# Shaping an antibody against a MoaD/ThiS family protein

The surface this antibody covers runs from the exposed strands of a small protein, across neighbouring loops, to a tail ending in two glycines. It mixes hydrophobic side chains with a few charged ones. The target is a MoaD/ThiS family protein from a Bacteroidota bacterium, and the binder is an antibody Fv.

Target sequence: MSIQVKLFGPLVDAAGKAEIKIKDIEDTFSLKQEILCQYPAMKDFIFLISVNRKIVKENSTLKSGDEIALLPPFAGG

Starting design: VH: EVKLVESGGGLVQPGGSLRLSCATSGFTFSDYSMAWVRQPPGKALEWLAFIHKSPNVRTTDYSASVKGRFTISRDNSQSILYLQMNTLRAEDSATYYCARIDDDYFPMDYWGQGTLVTVSA VL: QVLMTQTPLSLPVSLGDQASISCRSSQSLDLFFEEALLEWYLQKPGQSPKLLIYKVSNRFSGVPDRFSGSGSGTDFTLKISRVEAEDLGVYYCFQGELFPPTFGGGTKLEIK

This is the structural model for those sequences.
Amino acid sequence: MSIQVKLFGPLVDAAGKAEIKIKDIEDTFSLKQEILCQYPAMKDFIFLISVNRKIVKENSTLKSGDEIALLPPFAGG
Amino acid sequence: EVKLVESGGGLVQPGGSLRLSCATSGFTFSDYSMAWVRQPPGKALEWLAFIHKSPNVRTTDYSASVKGRFTISRDNSQSILYLQMNTLRAEDSATYYCARIDDDYFPMDYWGQGTLVTVSA
Amino acid sequence: QVLMTQTPLSLPVSLGDQASISCRSSQSLDLFFEEALLEWYLQKPGQSPKLLIYKVSNRFSGVPDRFSGSGSGTDFTLKISRVEAEDLGVYYCFQGELFPPTFGGGTKLEIK
Repeated sequence: MSIQVKLFGPLVDAAGKAEIKIKDIEDTFSLKQEILCQYPAMKDFIFLISVNRKIVKENSTLKSGDEIALLPPFAGG
Repeated sequence: EVKLVESGGGLVQPGGSLRLSCATSGFTFSDYSMAWVRQPPGKALEWLAFIHKSPNVRTTDYSASVKGRFTISRDNSQSILYLQMNTLRAEDSATYYCARIDDDYFPMDYWGQGTLVTVSA
Repeated sequence: QVLMTQTPLSLPVSLGDQASISCRSSQSLDLFFEEALLEWYLQKPGQSPKLLIYKVSNRFSGVPDRFSGSGSGTDFTLKISRVEAEDLGVYYCFQGELFPPTFGGGTKLEIK
């Protein structure tokens, strides 16, 4: 299963792109681990995970079509 | 009971330095992000700085008015928040408040009583 | 940066009146979260600010139910259904959605 993740604020600079694609991920905790593995510069930042515009703090199952965003403090600007 | 107490304010000349402390009690300090906010006499509140709760990933943010001159820091073992203020200017004269942030980013749920900083020649 | 404009600047009332305070942001705050990161604070004379409302309409613990917040986009309102003497002071709106986070200029609630 392929998951598209949108990045905002300083995360775009840290990853070098505004969107990333991650394969073979079933939940939000595994997603975060894989993103930080592929983009180690993002470890320097804090962010929340949004699934379908809802902040998720507990491990949540992901499905095809989910809208994922990583939101640092003050994500705009 | 959540309690925040600022100290370290006083009279200082332009170009001088001060370090403000915010002593906290009644909660697990390391679980909370923290902020500094100031209020010049008779004027509105101004957000100054933010420090995240994470001990291994530390993200700080500053208003443009103080970036490069002020440094927010924390000592989780003592439960104290700090604001190091360098190169002070007359426009930095204000009451300085520390505030606890309830979740990762929002809101500032408890504030200290403030400490007055006066920068005057 | 996001400008937060409060109206009125001063709101004289009689005790028991309803009061309504407006906060308008220069940009929409309906961007990244289900509930906008808009808050209301009260600063009573000689005191530090205290949180009243967070995420537009949620009352903080211990805040009386005569306080209510509403709004979306760029337009937000704080209402006090029956003003009491302890409600007097300066009310600030605040947005934490966009950097830098910003306060409104304040609205002074005072007795006629």

All structures and outcomes here come from computation, and none has been measured in an experiment. Binder residues are marked HC (heavy chain) or LC (light chain), and unmarked residues belong to the target. Numbering runs sequentially along each chain and follows no antibody scheme. Each design is made from, and compared with, the best design so far.

## HC p.Phe50Leu

What verdict would you give HC p.Phe50Leu for binding the target?

Prediction: Unfavourable; binding is expected to go down. HC Phe50, in CDR-H2, rests against Pro73. With leucine, the model cannot place the binder reliably, so there are no new contacts to read. Aromatic faces stack well on proline rings, and a smaller, branched side chain may lose that fit. The starting design stays.

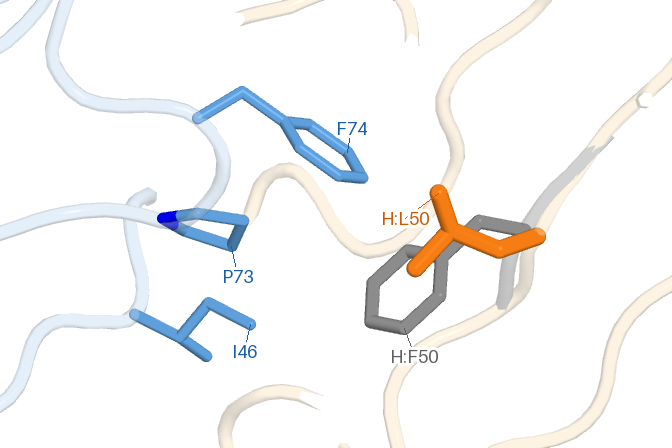
HC p.Phe50Leu is laid onto the earlier pose near Ile46, Pro73 and Phe74, with the old side chain gray, the new one orange and target residues blue. The close-ups each come from a single predicted structure, whose polar contacts are dashed; the description keeps to bonds found in a majority of the models.

## LC p.Phe32Tyr and LC p.Gly96Arg

Would LC p.Phe32Tyr with LC p.Gly96Arg hurt how this binder sticks to the target?

Prediction: No, the pair should help. In CDR-L1, LC Tyr32 keeps the old ring's contacts with Phe8 and Leu71 but trades Ala75 and Gly76 for Gly77. In CDR-L3, LC Gly96 only grazes Phe74, whereas arginine lies against Phe74 and Ala75, hydrogen-bonds to the Phe74 backbone and pairs its own backbone with Gly76.

The tail appears better held, although this comparison alone cannot divide the credit. Both changes are carried forward.

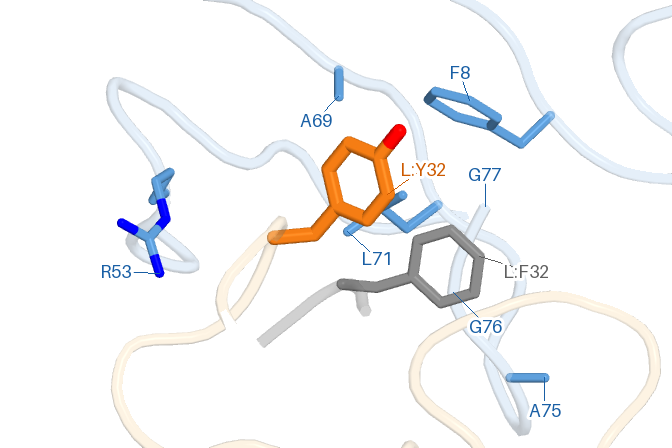
LC p.Phe32Tyr is shown with Phe8, Leu71 and tail residues Ala75 to Gly77.

## LC p.Tyr32Ala

Would the LC p.Tyr32Ala design be preferred over the best design so far?

Prediction: No, the reference is modelled to bind better. LC Tyr32 spans Phe8, Leu71 and Gly77, while alanine reaches only Leu71. LC Leu31 picks up Phe8, but that apparently cannot replace a ring covering this hydrophobic patch.

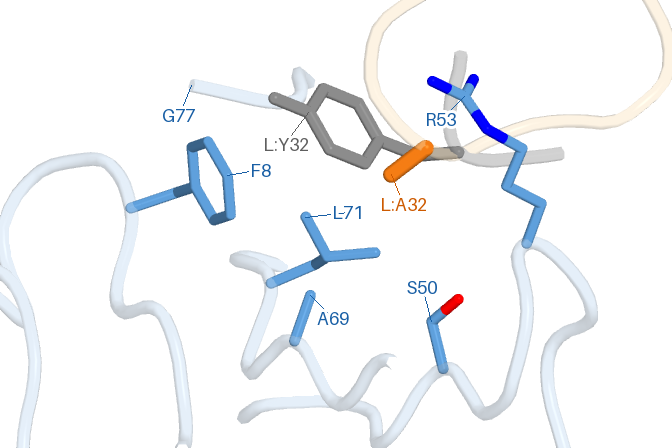
LC p.Tyr32Ala is shown with Phe8, Leu71 and Gly77.

## HC p.Tyr105Trp and LC p.Glu97Tyr

Should HC p.Tyr105Trp with LC p.Glu97Tyr be considered a downgrade?

Prediction: Yes, a large one. HC Tyr105, in CDR-H3, touches Leu48, Ile55, Pro72, Pro73 and Phe74 and hydrogen-bonds to the backbone from Leu71 to Pro73. LC Glu97, in CDR-L3, makes a backbone hydrogen bond with Gly77.

The changed binder has no dependable pose. Tryptophan is bulkier than tyrosine and lacks its hydroxyl, which could upset such a close fit, but either change may be responsible.

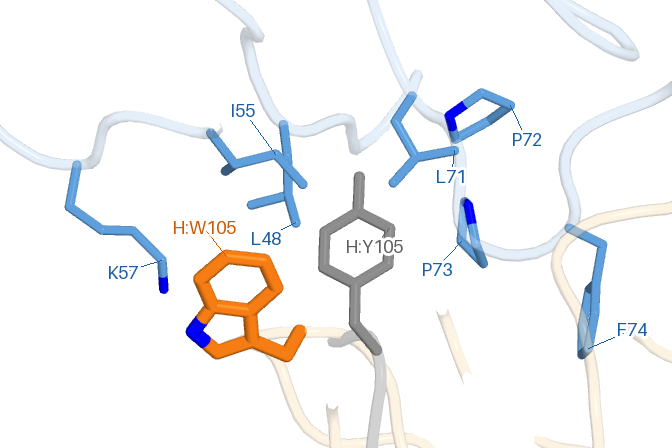
HC p.Tyr105Trp is shown with Leu48, Ile55 and Leu71 to Phe74.

## LC p.Leu98Tyr

Is the LC p.Leu98Tyr design worse at binding than the best design so far?

Prediction: Yes, it is expected to be worse. LC Leu98 sits against Gly77 at the tip of the tail, and tyrosine hardly reaches it. HC Tyr105 also loses its hydrogen bond to Leu71. A terminal glycine probably offers too little surface to reward a large ring.

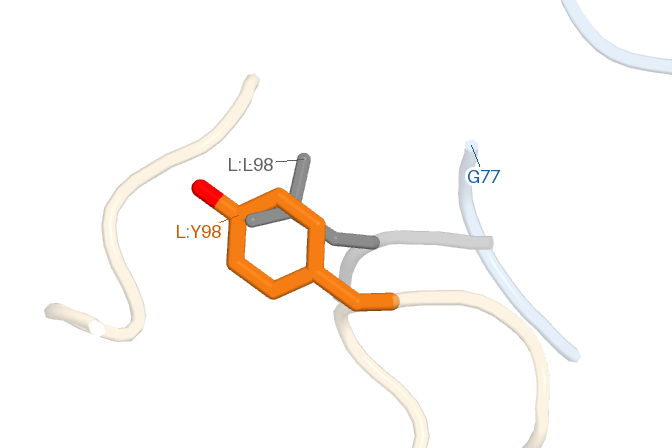
LC p.Leu98Tyr is shown beside Gly77.

## LC p.Leu31Tyr

How would you judge LC p.Leu31Tyr for binding?

Prediction: Neutral; computed binding is about flat. LC Leu31, in CDR-L1, hydrogen-bonds to Arg53 through its backbone. Tyrosine leans against Arg53 instead, and LC Asp30 loses its own backbone bond to that residue. The new packing may roughly offset the lost bonds. The change is not kept.

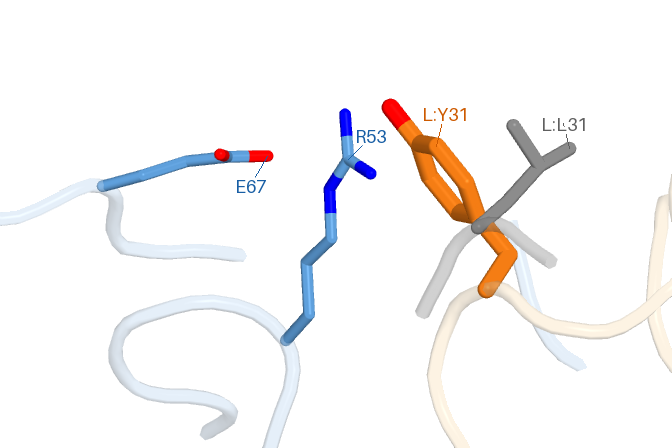
LC p.Leu31Tyr is shown with Arg53 and Glu67.

## LC p.Tyr32Phe

Would LC p.Tyr32Phe weaken the binder's hold?

Prediction: No, it should actually help. Phenylalanine keeps Phe8, Leu71 and Gly77, adds Gly76 and forms a backbone hydrogen bond to Ser50, although LC Asp30 and LC Leu31 lose their bonds to Arg53. This largely nonpolar site seems to suit a ring without a hydroxyl.

The change is carried forward. It restores the starting residue, leaving LC p.Gly96Arg as the only difference from the start, so the earlier gain can now be credited to the arginine.

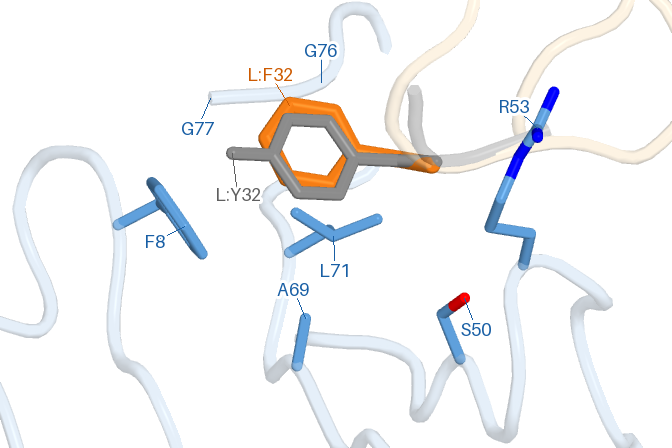
LC p.Tyr32Phe is shown with Phe8, Ser50, Leu71, Gly76 and Gly77.

## LC p.Phe32Arg

Would you choose LC p.Phe32Arg over the best design so far?

Prediction: No, the reference is expected to bind far better. Arginine retains Phe8 but gives up Leu71, both tail glycines and the Ser50 bond. A flexible, charged side chain is probably a poor cover for a hydrophobic patch, particularly with the positive Arg53 nearby.

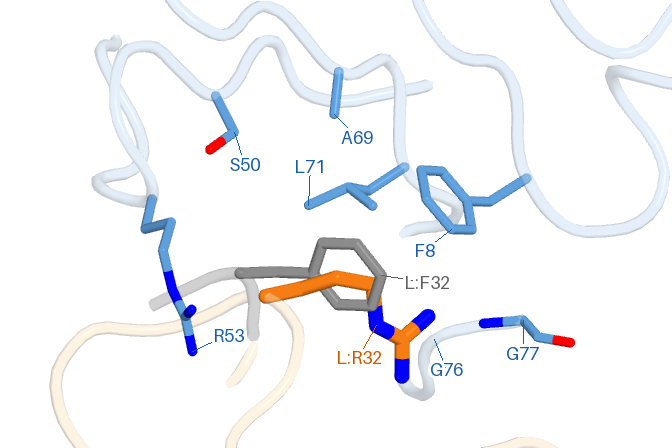
LC p.Phe32Arg is shown with Phe8, Ser50, Arg53, Leu71, Gly76 and Gly77.

## LC p.Asp30Thr and LC p.Leu31Glu

Is LC p.Asp30Thr with LC p.Leu31Glu a step down?

Prediction: Yes, a downgrade. Both original residues merely brush Arg53. LC Thr30 now makes a backbone hydrogen bond to it, and LC Glu31 forms a salt bridge with it. Meanwhile, LC Phe32 loses its Ser50 bond, and both LC Phe33 and HC Tyr105 lose interactions with Leu71.

Exposed salt bridges often add little because water competes for the charges, and this one may not repay the disturbance nearby. The effects of the two changes cannot be separated.

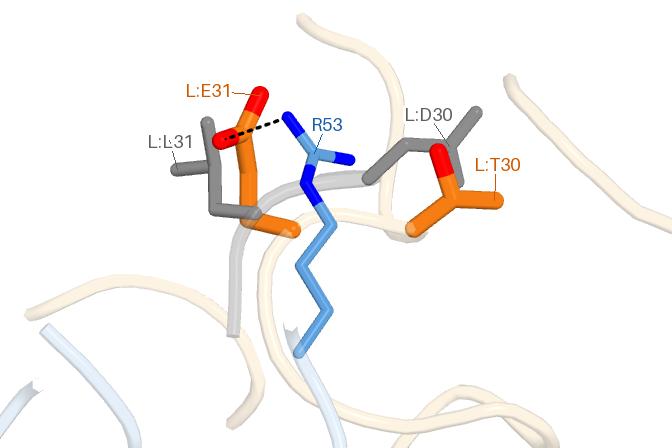
LC p.Asp30Thr and LC p.Leu31Glu are shown beside Arg53.

## LC p.Arg96Asn

Does LC p.Arg96Asn bind less well than the best design so far?

Prediction: Yes, it is modelled as far worse. Asparagine still touches Phe74 and Ala75 and hydrogen-bonds to the Ala75 backbone, but arginine's bonds to Phe74 and Gly76 disappear. The heavy chain also loses contacts with Ile46 and Phe74. Polarity alone seems insufficient, and arginine's reach and charge may be what secure the tail.

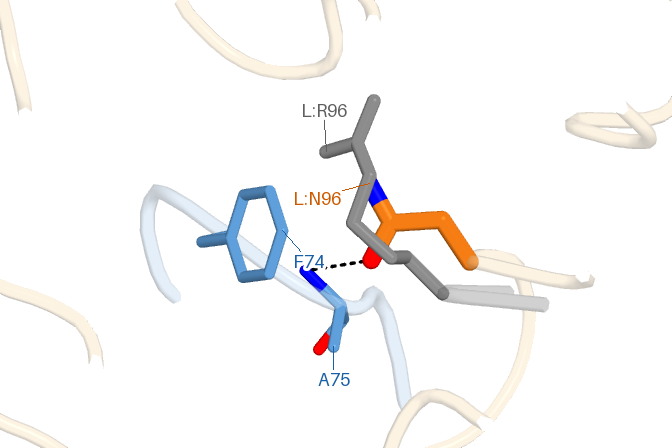
LC p.Arg96Asn is shown with Phe74 and Ala75.

## HC p.Phe50Leu and LC p.Pro101Met

What is your verdict on HC p.Phe50Leu with LC p.Pro101Met?

Prediction: Strongly unfavourable; expected binding falls sharply. HC Phe50 lies against Pro73 and Phe74, while LC Pro101, in CDR-L3, meets Phe74 and Ala75. With both replaced, no trustworthy pose emerges.

Methionine removes proline's backbone constraint and could loosen the pocket around Phe74. However, the leucine is already unfavourable alone in the starting design, so methionine's share is unknown.

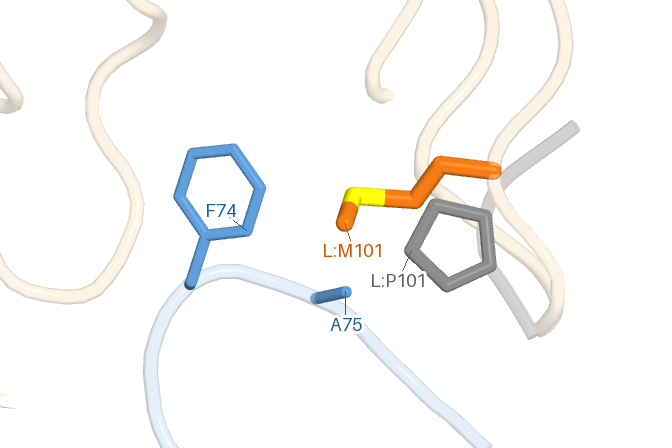
LC p.Pro101Met is shown with Phe74 and Ala75.

## LC p.Phe99Tyr

Would LC p.Phe99Tyr harm binding?

Prediction: Yes, it is predicted to hurt. Tyrosine preserves this CDR-L3 residue's backbone bond with Gly77 and adds packing against Gly9 and Gly77. Across the interface, LC Phe33 lets go of Gly76 and LC Glu34 of Lys54. Those losses may matter, but the local contacts do not explain the decline.

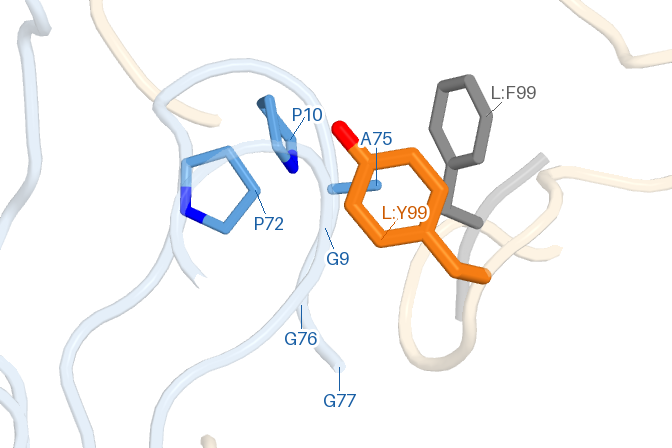
LC p.Phe99Tyr is shown with Gly9, Pro10 and Ala75 to Gly77.

## HC p.Thr59Tyr

Would HC p.Thr59Tyr be the preferred design for engaging the target?

Prediction: No, the reference should bind better. HC Thr59, in CDR-H2, nestles against Ile46, whereas tyrosine contacts Pro73 instead. HC His52 and HC Ser54 also lose Ile46, and HC Val57 loses Asp44, although HC Asn56 gains Ile46. The larger ring probably disrupts the way this loop wraps the isoleucine.

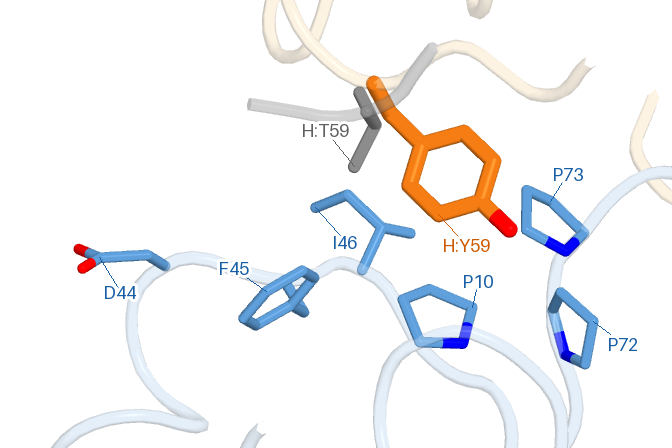
HC p.Thr59Tyr is shown with Asp44, Ile46 and Pro73.

## LC p.Phe33Ile

Would you count LC p.Phe33Ile as a downgrade?

Prediction: Yes, a severe one. LC Phe33, in CDR-L1, bridges Ile55, Leu71 and Gly76. Isoleucine keeps only Ile55, and a new backbone bond to Arg53 does not rescue it. The shorter, branched side chain seems unable to span the gap between the target's body and its tail.

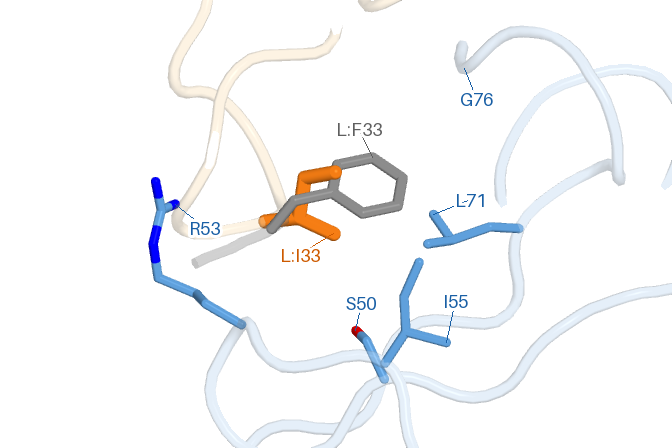
LC p.Phe33Ile is shown with Arg53, Ile55, Leu71 and Gly76.

## LC p.Phe33Met

Is the LC p.Phe33Met design a poorer binder than the best design so far?

Prediction: Yes, it is expected to be much poorer. Methionine is longer and more flexible than isoleucine, yet it likewise keeps Ile55, bonds to Arg53 through its backbone and loses Leu71 and Gly76. Together, these designs suggest that the site needs a broad, flat ring as well as hydrophobicity.

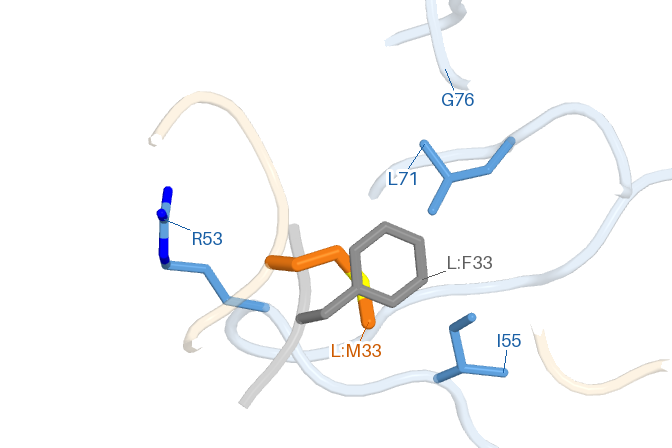
LC p.Phe33Met is shown with Arg53, Ile55, Leu71 and Gly76.

## LC p.Leu37Tyr

How would you rate LC p.Leu37Tyr for binding?

Prediction: Unfavourable; modelled binding goes down. LC Leu37, in CDR-L1, only skims Phe74, and tyrosine makes no lasting contact with the target. HC Tyr105 shifts its contacts from Ile55 and Leu71 to Ala75, and LC Phe32 loses its Ser50 bond. The added bulk may act indirectly, by displacing the residues that do the binding.

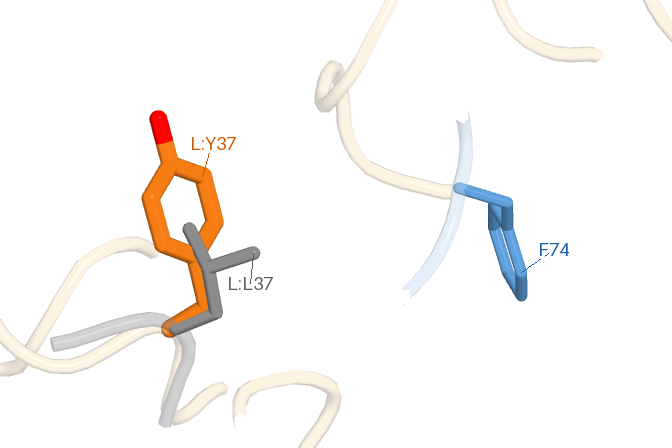
LC p.Leu37Tyr is shown near Phe74.

## LC p.Glu97Asp

Would LC p.Glu97Asp hurt the binder's grip on the target?

Prediction: No, it should help. LC Glu97 makes backbone hydrogen bonds with Gly76 and Gly77, and aspartate keeps the one with Gly76. LC Phe33 gains a backbone bond with Arg53, while HC Tyr105 loses its bond to Leu71.

These contacts do not clearly explain the gain. The shorter side chain keeps the charge and may help the loop settle. The change is carried forward.

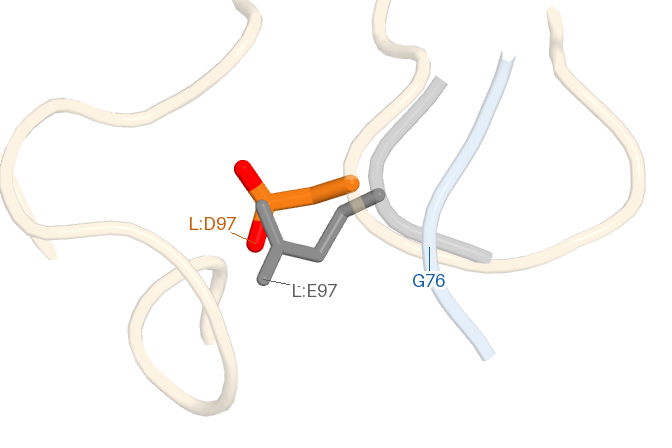
LC p.Glu97Asp is shown beside Gly76.

## The overall best design

The best design differs from the start by LC p.Gly96Arg and LC p.Glu97Asp. It is predicted to bind far better, with moderate confidence in the modelled interface.

Final design: VH: EVKLVESGGGLVQPGGSLRLSCATSGFTFSDYSMAWVRQPPGKALEWLAFIHKSPNVRTTDYSASVKGRFTISRDNSQSILYLQMNTLRAEDSATYYCARIDDDYFPMDYWGQGTLVTVSA VL: QVLMTQTPLSLPVSLGDQASISCRSSQSLDLFFEEALLEWYLQKPGQSPKLLIYKVSNRFSGVPDRFSGSGSGTDFTLKISRVEAEDLGVYYCFQRDLFPPTFGGGTKLEIK

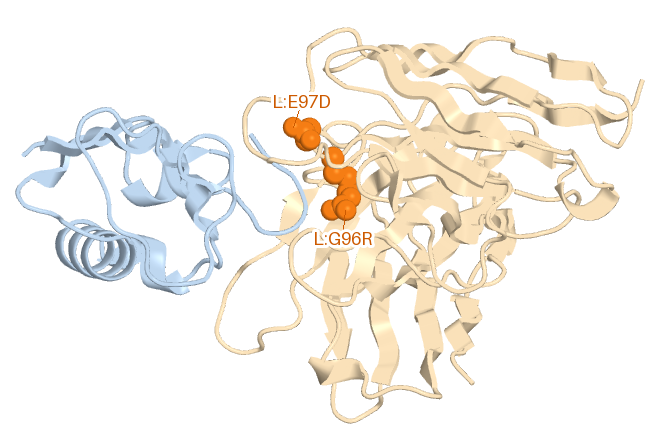
The whole final complex shows the target in pale blue, the binder in pale orange and the side chains that differ from the start as orange spheres.

## What this target wants from a binder

The predictions favour a binder that holds the tail, from Pro73 to Gly77, by both packing and backbone hydrogen bonds. LC Arg96 supplies both and does better than glycine or asparagine, and aspartate is favoured over glutamate at LC 97. HC Phe50, HC Tyr105 and LC Pro101 help enclose Phe74 and are best retained, although the latter two are changed only in pairs.

On the target's body, the predictions favour phenylalanine at LC 32, covering Phe8 and Leu71, and at LC 33, linking Ile55 to the tail. Around Ile46, they favour compact threonine over tyrosine at HC 59.

They argue against small or charged residues at LC 32, aliphatic replacements at LC 33, and tyrosine at LC 37, LC 98 or LC 99. Extra contacts with Arg53 bring no dependable predicted benefit, especially when the hydrophobic packing beside them suffers.